# Reading a nanobody interface, change by change

The target is a DUF4253 domain-containing protein from Bacteroidales, possibly just one domain of it. The site is mostly helical and mixes hydrophobic side chains with charged and polar ones.

Target sequence: MLLQTIIDIAAKCGWSVTVSVIDIDCTAFDFRRRTRSGVPFCFCADMTGGNPATLLDEILSFIDAFQPSTFARQWCELSGAGDSLEARALAEMDDMRTEAWLLAVELSETIASPERRTPPWHIWN

The binder is a 115-residue nanobody, whose variable loops are called CDR1, CDR2 and CDR3.

Starting sequence: QLQLVESGGGLVQAGGSMRLSCAASRNISSYLTGWHRQAPGKQRELVAKIFRDRTEYADSVKGRFTISRDNTKNTVYLQMNSLKVEDTAVYYCAALDVRTLERYWGQGTQVTVSS

The two are predicted to dock like this:
């Protein structure tokens, strides 16, 4: 139920998810999507103790450490596109950071505060 | 701590237009911002939200409402065109810091659409 809810929300946000139960206290999530030009992008985040707040913390930590320029240069080098496409790759990697933020927001509105329905902190739907 | 103040509500005839504004007390570049509404006897619903170049609209308002944002004025706008009686509600400005997931609400502004 919780895992399927996470998968469904991620799919709504454009992410496919592979779920791996590592042990009784750890479930790993591999979030994957493509950029607008079709470049694959992915990241992993773990949920500990069945606690979805830990998953959110790991997603936010990934985003905080994510540097679009580094990923864009690596993509250009691996694809053979050269330096002339780096600006486009940078924009697409920054776009992925935006999508990861939106994923975290959507997850937080469903799995973090299901019981809050009144202003001023009524959850977004 | 972010404060949000809505303005622009009031009475309008069906088919008319109205623009709501939401002034934020500080820079909102890292915030997902938007509008929700609550009609009498109904649950609060999302109307529109905006973060960077991403927008989302409720199906019931697509093509009629436009959300926009001016980060230099720390202000979010909702342009409402072709208003219908069923658009009558209290409209709330909302903001969420995408870095922390902290959420903030305004106090609301009444929009009333008369036939």
């Amino acid at each position: 139920m919780l895992l399927q809810t996470i998968i469904d929300i991620a799919a709504k946000c454009g992410w496919s998810v592979t779920v791996s139960v590592i042990d009784i206290d750890c479930t790993a999530f591999d979030f994957r999507r493509r950029t607008r030009s079709g470049v694959p992008f992915c990241f992993c985040a773990d949920m500990t103790g069945g606690n979805p707040a830990t998953l959110l913390d790991e997603i936010l930590s990934f985003i905080d450490a994510f540097q679009p320029s580094t990923f864009a240069r690596q993509w250009c080098e691996l694809s053979g596109a050269g330096d002339s496409l780096e600006a486009r790759a940078l924009a697409e990697m920054d776009d992925m950071r935006t999508e990861a933020w939106l994923l975290a927001v959507e997850l937080s509105e469903t799995i973090a505060s299901p019981e809050r329905r009144t202003p001023p902190w009524h959850i977004w739907n | 701590q972010l404060q949000l103040v809505e303005s622009g509500g009031g009475l309008v005839q069906a088919g008319g237009s109205m623009r709501l504004s939401c002034a934020a007390s500080r820079n909102i570049s890292s915030y997902l911002t938007g509008w929700h509404r609550q009609a009498p006897g109904k649950q609060r619903e999302l109307v529109a939200k905006i973060f960077r170049d991403r927008t989302e609209y409720a199906d019931s308002v697509k093509g009629r409402f436009t959300i926009s944002r001016d980060n230099t004025k720390n202000t979010v706008y909702l342009q409402m065109n072709s208003l219908k009686v069923e658009d009558t509600a209290v409209y709330y400005c909302a903001a969420l810091d995408v870095r922390t997931l902290e959420r903030y609400w305004g106090q609301g502004t009444q929009v009333t659409v008369s036939s």

Every structure and outcome here comes from a model's prediction, and none from an experiment. Residues are numbered sequentially along each chain, without an antibody scheme. All changes are in the binder, and each candidate is compared with the baseline, the best design so far.

## 1. Lys49→Arg + Leu101→Gly

What happens with Lys49→Arg in CDR2 and Leu101→Gly in CDR3? The result is a large predicted loss, so the baseline stands.

Lys49 forms a salt bridge with target Glu106, while Leu101 nestles against target Leu56, Leu60, Val105 and Ser108. The candidate cannot be placed reliably on the target. Arginine keeps the charge, whereas glycine removes a whole hydrophobic side chain, making it the likelier culprit, though neither change is tested alone.

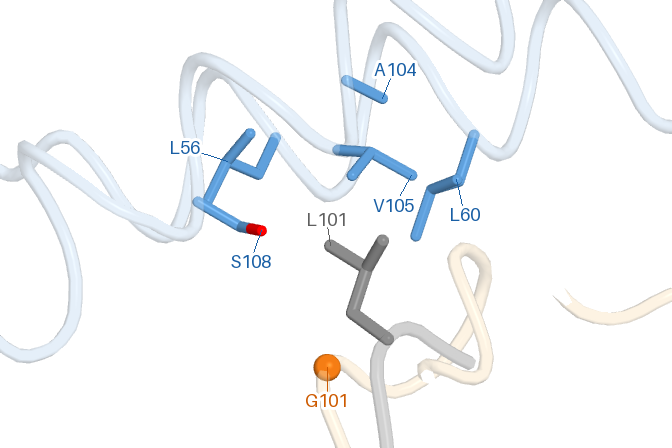
Leu101→Gly, overlaid on the earlier pose near target Leu56, Leu60 and Val105, with the old side chain gray, the new orange and target residues blue. The close-ups each come from a single predicted structure, whose polar contacts are dashed; some don't hold up in repeat predictions, and the text doesn't count them.

## 2. Leu96→Thr

How does a smaller, more polar residue fare at this CDR3 position? Leu96→Thr is predicted to be beneficial and joins the baseline.

Both residues rest against target Val105. The new contacts appear elsewhere: binder Arg52 reaches target Trp101, and binder Leu101 reaches target Ala104. The shorter side chain may let its neighbours settle closer.

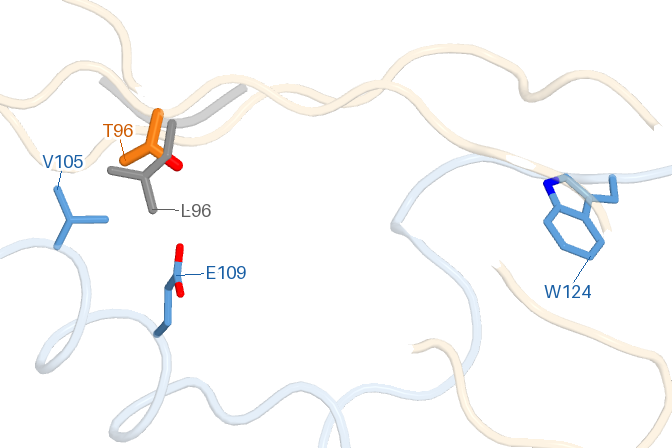
Leu96→Thr with target Val105, Glu109 and Trp124.

## 3. Arg52→Glu + Asp53→Ile

What if CDR2 has one charge reversed and the next removed? The pair is predicted to be strongly deleterious and is dropped.

In the baseline, Arg52 pairs with target Asp94, hydrogen-bonds to target Thr98 and touches target Trp101, while Asp53 pairs with target Arg36. No dependable binding arrangement remains. Glutamate could repel Asp94, but this candidate cannot separate the two changes.

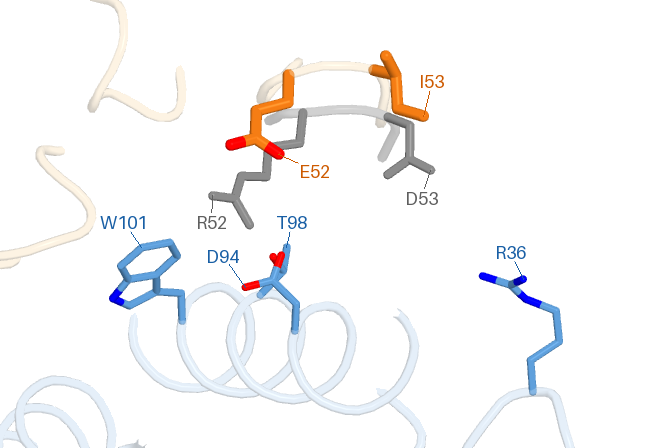
Arg52→Glu + Asp53→Ile with target Arg36, Asp94, Thr98 and Trp101.

## 4. Asp53→Ile

And Asp53→Ile by itself? It too brings a large predicted loss, and aspartate stays.

Isoleucine cannot make the salt bridge to target Arg36, and the complex becomes uncertain. A branched hydrocarbon with no hydrogen-bonding group may suit these polar surroundings poorly. Since this change suffices for a loss, the previous candidate says little about Glu52.

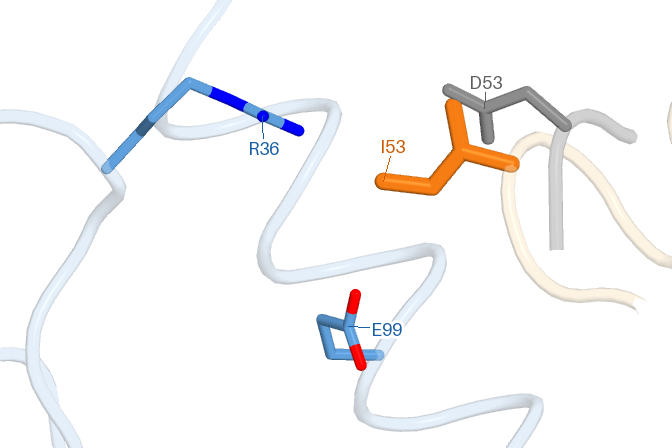
Asp53→Ile with target Arg36 and Glu99.

## 5. Ser30→Leu

What does a larger, hydrophobic residue do in CDR1? Ser30→Leu gives a predicted gain and is carried forward.

Serine has no consistent partner, whereas leucine lies against target Trp101. Covering part of that broad aromatic ring plausibly accounts for the benefit.

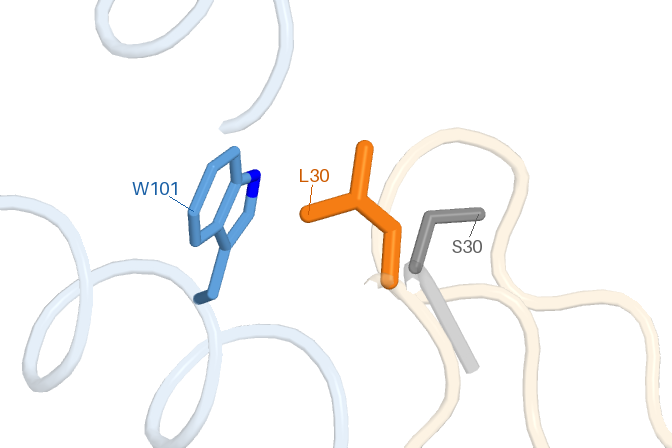
Ser30→Leu beside target Trp101.

## 6. Arg54→Glu

How does CDR2 respond to reversing the charge at position 54? With a large predicted loss, so the baseline keeps arginine.

Arg54 forms salt bridges with target Asp95 and Glu99, hydrogen-bonds to the Asp95 backbone, and leans on target Thr98 and Leu102. The candidate has no trustworthy placement. Although target Arg36 is nearby, glutamate would also face those acids, and repulsion probably dominates.

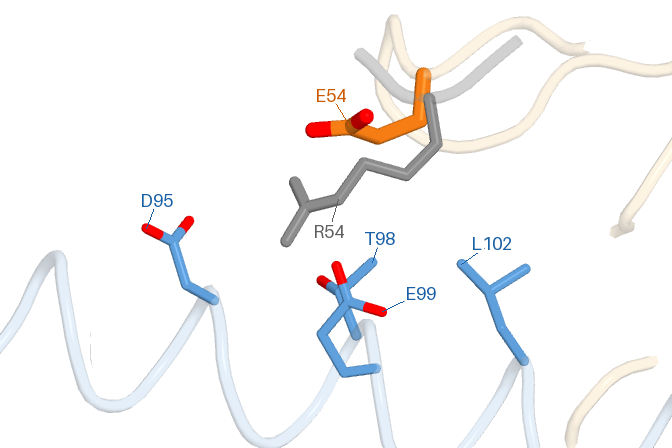
Arg54→Glu, overlaid on the earlier pose, with target Asp95, Thr98, Glu99 and Leu102.

## 7. Arg103→Tyr

Can an aromatic ring stand in for this CDR3 arginine? Arg103→Tyr is predicted to be strongly deleterious and is set aside.

Arginine only grazes target Glu109. Tyrosine instead meets target Arg116, and the binder shifts. So faint an original contact hardly explains the loss, though longer-range attraction to Glu109 may contribute.

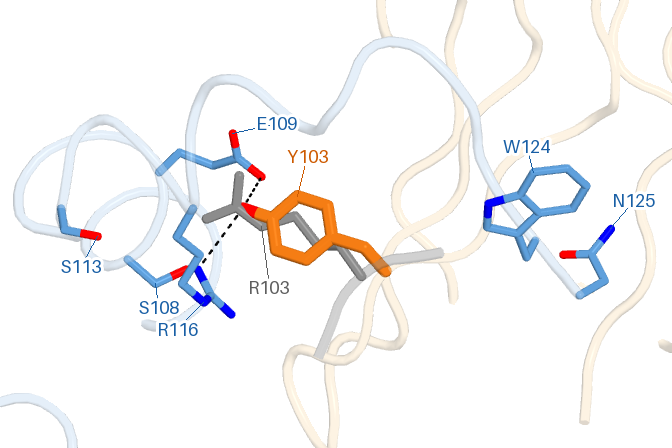
Arg103→Tyr with target Ser108, Glu109 and Arg116.

## 8. Arg52→Asn

What about a short, neutral amide at position 52 of CDR2? A large predicted loss follows, and arginine remains.

The salt bridge to target Asp94 and the hydrogen bond to target Thr98 disappear. The binder moves, leaving asparagine just brushing Thr98. Arginine's reach and charge appear to outweigh its closeness to the positive target Arg97.

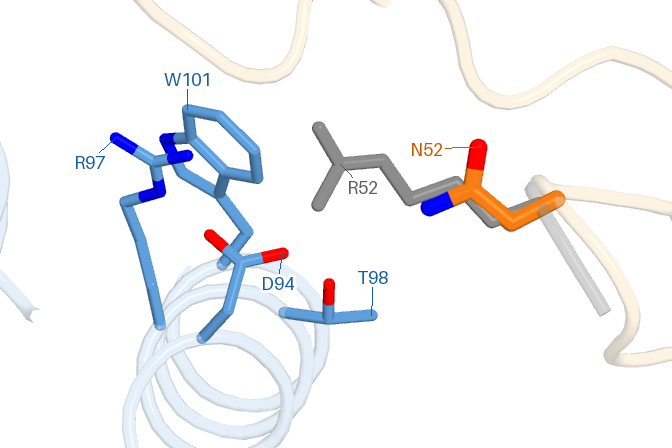
Arg52→Asn with target Asp94, Arg97, Thr98 and Trp101.

## 9. Val98→Tyr

What comes of adding bulk at position 98 in CDR3? Val98→Tyr is a large predicted loss and is not kept.

Valine fits against target Trp101 and Val105. With tyrosine, no convincing complex emerges, perhaps because the ring needs more room than this hydrophobic patch allows.

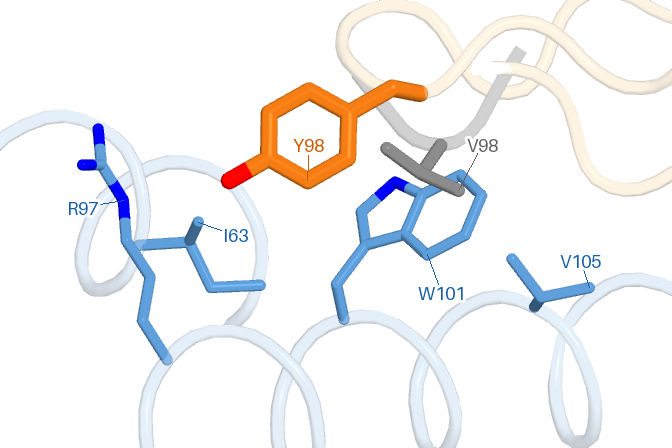
Val98→Tyr with target Ile63, Arg97, Trp101 and Val105.

## 10. Leu30→Met

Does it matter whether CDR1 carries leucine or methionine? Leu30→Met is predicted to be neutral, so leucine stays.

Either side chain contacts target Trp101. This suggests that the position needs a hydrophobic surface of about this size more than an exact shape.

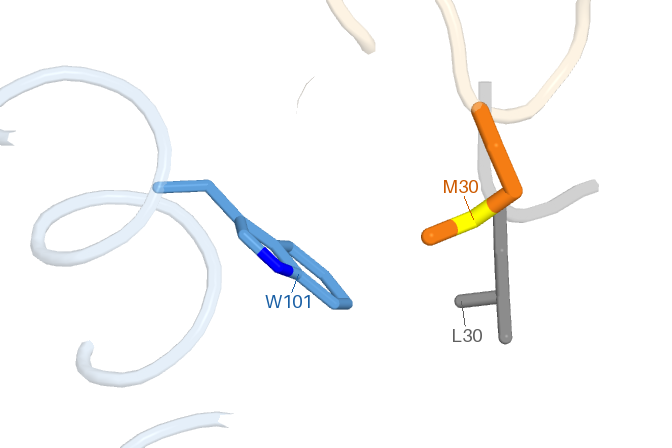
Leu30→Met beside target Trp101.

## 11. Leu32→Val + Asp53→Tyr

Suppose a CDR1 side chain shrinks while CDR2 takes on a ring: what then? Together the changes are predicted to be beneficial, and both enter the baseline.

Leu32 only skims target Leu102 and Val105, whereas valine sits against Val105. Asp53 has no stable partner by this stage. Tyrosine spreads over target Asp95, Thr98 and Glu99, hydrogen-bonding to Glu99 and the Asp95 backbone. Unlike isoleucine, it offers a polar group as well as packing surface.

The binder also repositions. Its Lys49 gains a salt bridge to target Glu109, while its Arg54 loses the bridge to target Asp95 and the packing against target Thr98, and approaches target Arg33. Neither change can be credited alone.

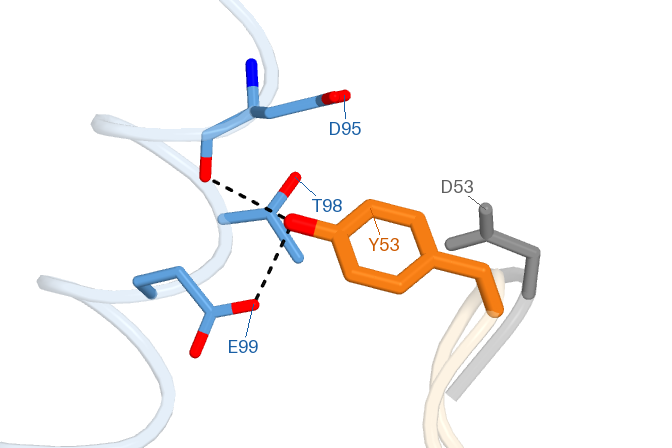
Asp53→Tyr with target Asp95, Thr98 and Glu99.

## 12. Tyr104→Trp

What does a bigger ring do at the end of CDR3? Tyr104→Trp brings no appreciable predicted change, and the baseline holds.

Neither residue keeps in contact with the target, so the extra surface presumably goes unused.

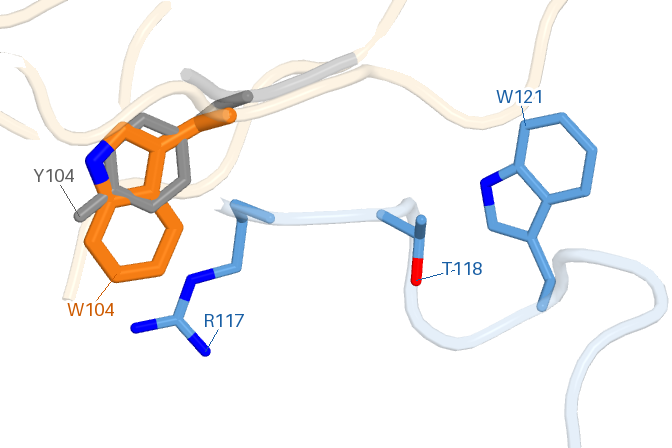
Tyr104→Trp with target Arg117, Thr118 and Trp121.

## 13. Glu56→Tyr + Val98→Ser

How do tyrosine in CDR2 and serine in CDR3 fare together? They are predicted to be strongly deleterious, and neither is retained.

Glu56 forms a salt bridge with target Lys12, and Val98 covers target Trp101 and Val105. The candidate's position on the target is unresolved. Losing the charge, the hydrophobic packing or both could be responsible, as could tyrosine's bulk.

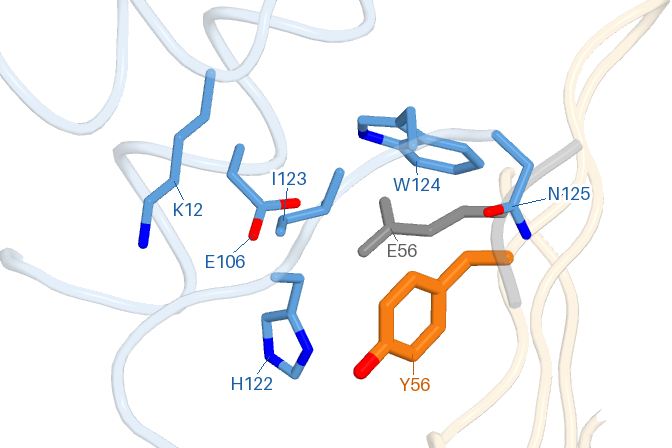
Glu56→Tyr with target Lys12, Glu106 and Trp124.

## 14. Tyr104→Lys

Would a positive charge at position 104 make a difference? It is predicted to be neutral, leaving tyrosine in place.

Lysine, like tyrosine and tryptophan, finds no lasting target partner. This CDR3 position seems tolerant because it lies outside the working interface.

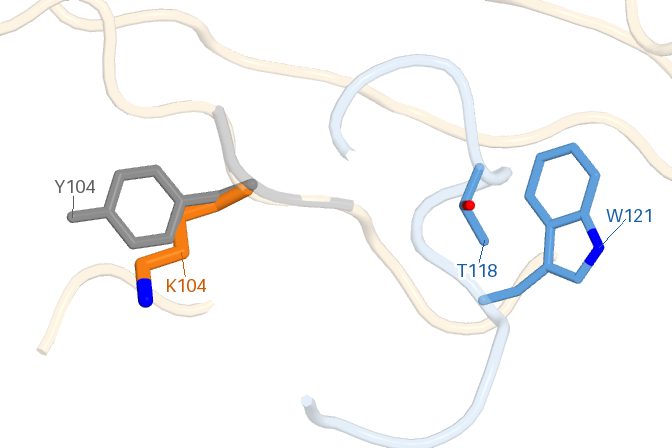
Tyr104→Lys with target Thr118 and Trp121.

## 15. Lys49→Ile + Arg103→Leu

What if basic residues in CDR2 and CDR3 both become hydrophobic? The predicted loss is large, and the baseline is unchanged.

Lys49 bridges to target Glu106 and Glu109, and Arg103 now pairs with Glu109 too. The candidate finds no reliable fit. Hydrocarbon side chains would leave those acids without these partners, although each change's share is unknown.

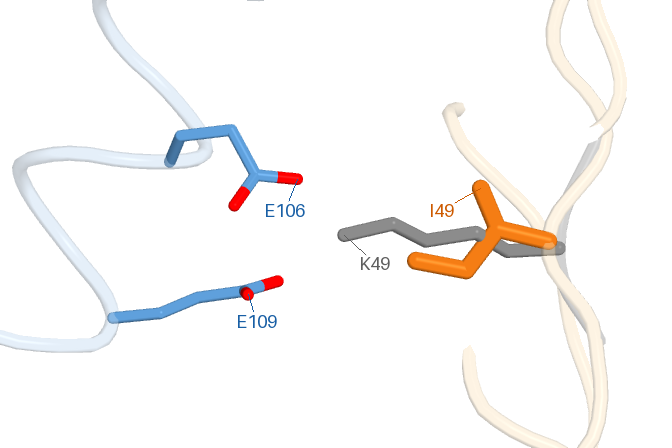
Lys49→Ile, overlaid on the earlier pose, with target Glu106 and Glu109.

## 16. Lys49→Val

What if only position 49 changes, this time to valine? Lys49→Val is predicted to be strongly deleterious, so lysine stays.

Valine has neither the length nor the charge to pair with target Glu106 and Glu109, and the placement is again uncertain. Binder Arg103 apparently cannot compensate.

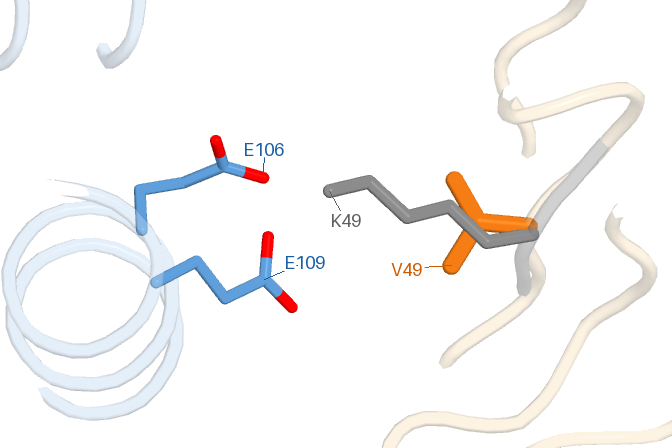
Lys49→Val, overlaid on the earlier pose, with target Glu106 and Glu109.

## 17. Arg52→Ile + Arg103→Leu

Can branched hydrophobic residues replace these CDR2 and CDR3 arginines? The candidate shows a large predicted loss and is discarded.

The replacements cannot reproduce Arg52's bonds to target Asp94 and Thr98, or Arg103's bridge to target Glu109, and no clear binding mode results. This agrees with the earlier losses at each position, without showing which change matters more.

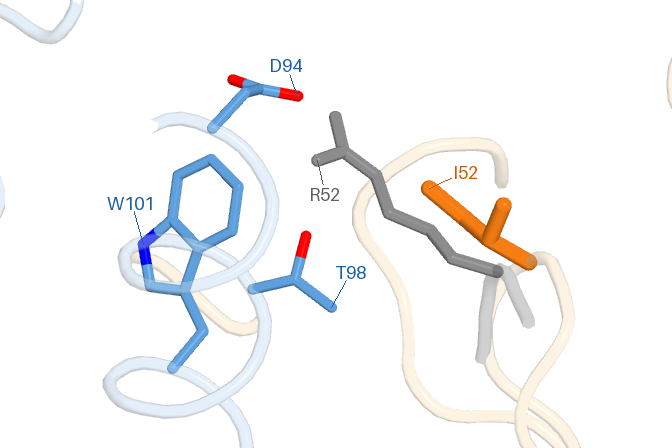
Arg52→Ile, overlaid on the earlier pose, with target Asp94, Thr98 and Trp101.

## 18. Arg54→Gln

How does an uncharged, polar residue do at position 54? Arg54→Gln produces a large predicted loss and is not adopted.

This CDR2 arginine still pairs with target Glu99 and rests on target Leu102, despite nearby target Arg33. Glutamine leaves the complex poorly defined. Since both removing and reversing the charge do badly, the positive charge probably matters.

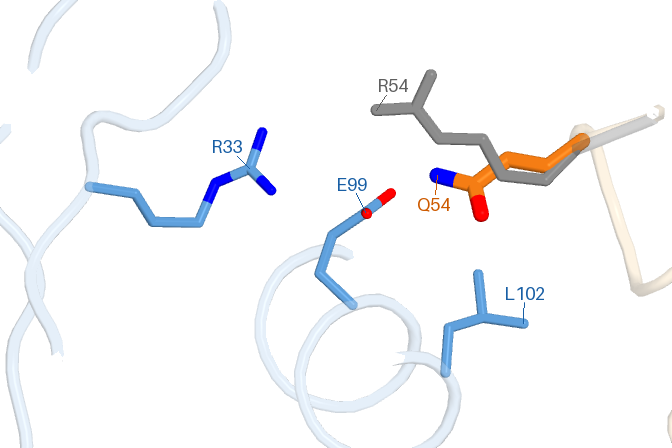
Arg54→Gln, overlaid on the earlier pose, with target Arg33, Glu99 and Leu102.

## 19. Glu56→Gln

And what of turning this CDR2 acid into its amide? Glu56→Gln is predicted to be neutral, and the baseline keeps glutamate.

Glu56 attracts target Lys12 but lies near the like-charged target Glu106. With glutamine, the binder shifts and the side chain makes only glancing contact with Glu106. The lost attraction and relieved repulsion may roughly cancel.

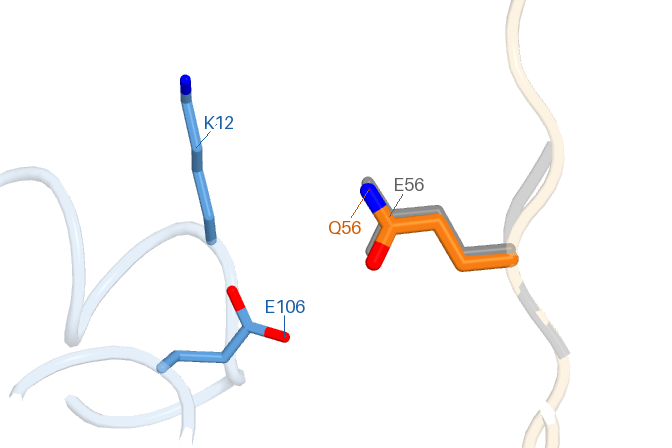
Glu56→Gln with target Lys12 and Glu106.

## What does this target want?

The best design is candidate 11, carrying Ser30→Leu + Leu32→Val + Asp53→Tyr + Leu96→Thr. It represents a large predicted gain over the start, and its interface is modelled with confidence.

Final sequence: QLQLVESGGGLVQAGGSMRLSCAASRNISLYVTGWHRQAPGKQRELVAKIFRYRTEYADSVKGRFTISRDNTKNTVYLQMNSLKVEDTAVYYCAATDVRTLERYWGQGTQVTVSS

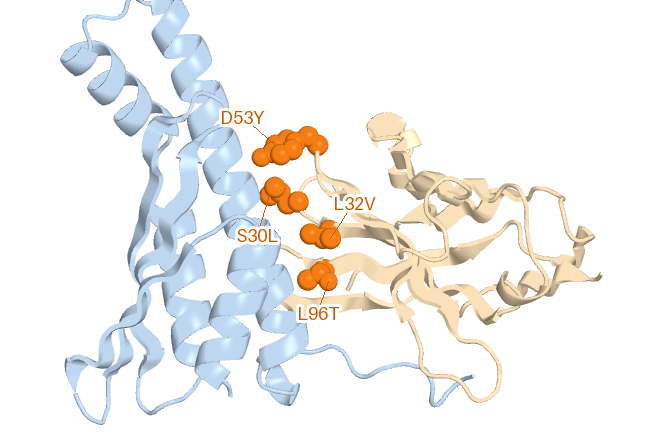
The final complex, with the target pale blue, the binder pale orange and side chains that differ from the start as orange spheres.

The predictions favor modestly sized side chains over target Trp101 and Val105: leucine or methionine at binder position 30, valine at 98 and threonine at 96. Binder Val32, Phe51 and Leu101 extend the hydrophobic packing, though their individual contributions are not isolated.

Around that patch, they favor long, positive side chains facing the target's acids: binder Lys49 for Glu106 and Glu109, Arg52 for Asp94, Arg54 for Glu99, and Arg103 for Glu109. At binder position 53, they favor tyrosine, which both packs and hydrogen-bonds, at least alongside Val32.

Binder position 104 tolerates quite different residues, and 56 accepts glutamine. The predictions argue against removing or reversing those positive charges, placing isoleucine at 53, or putting a bulky ring at 98.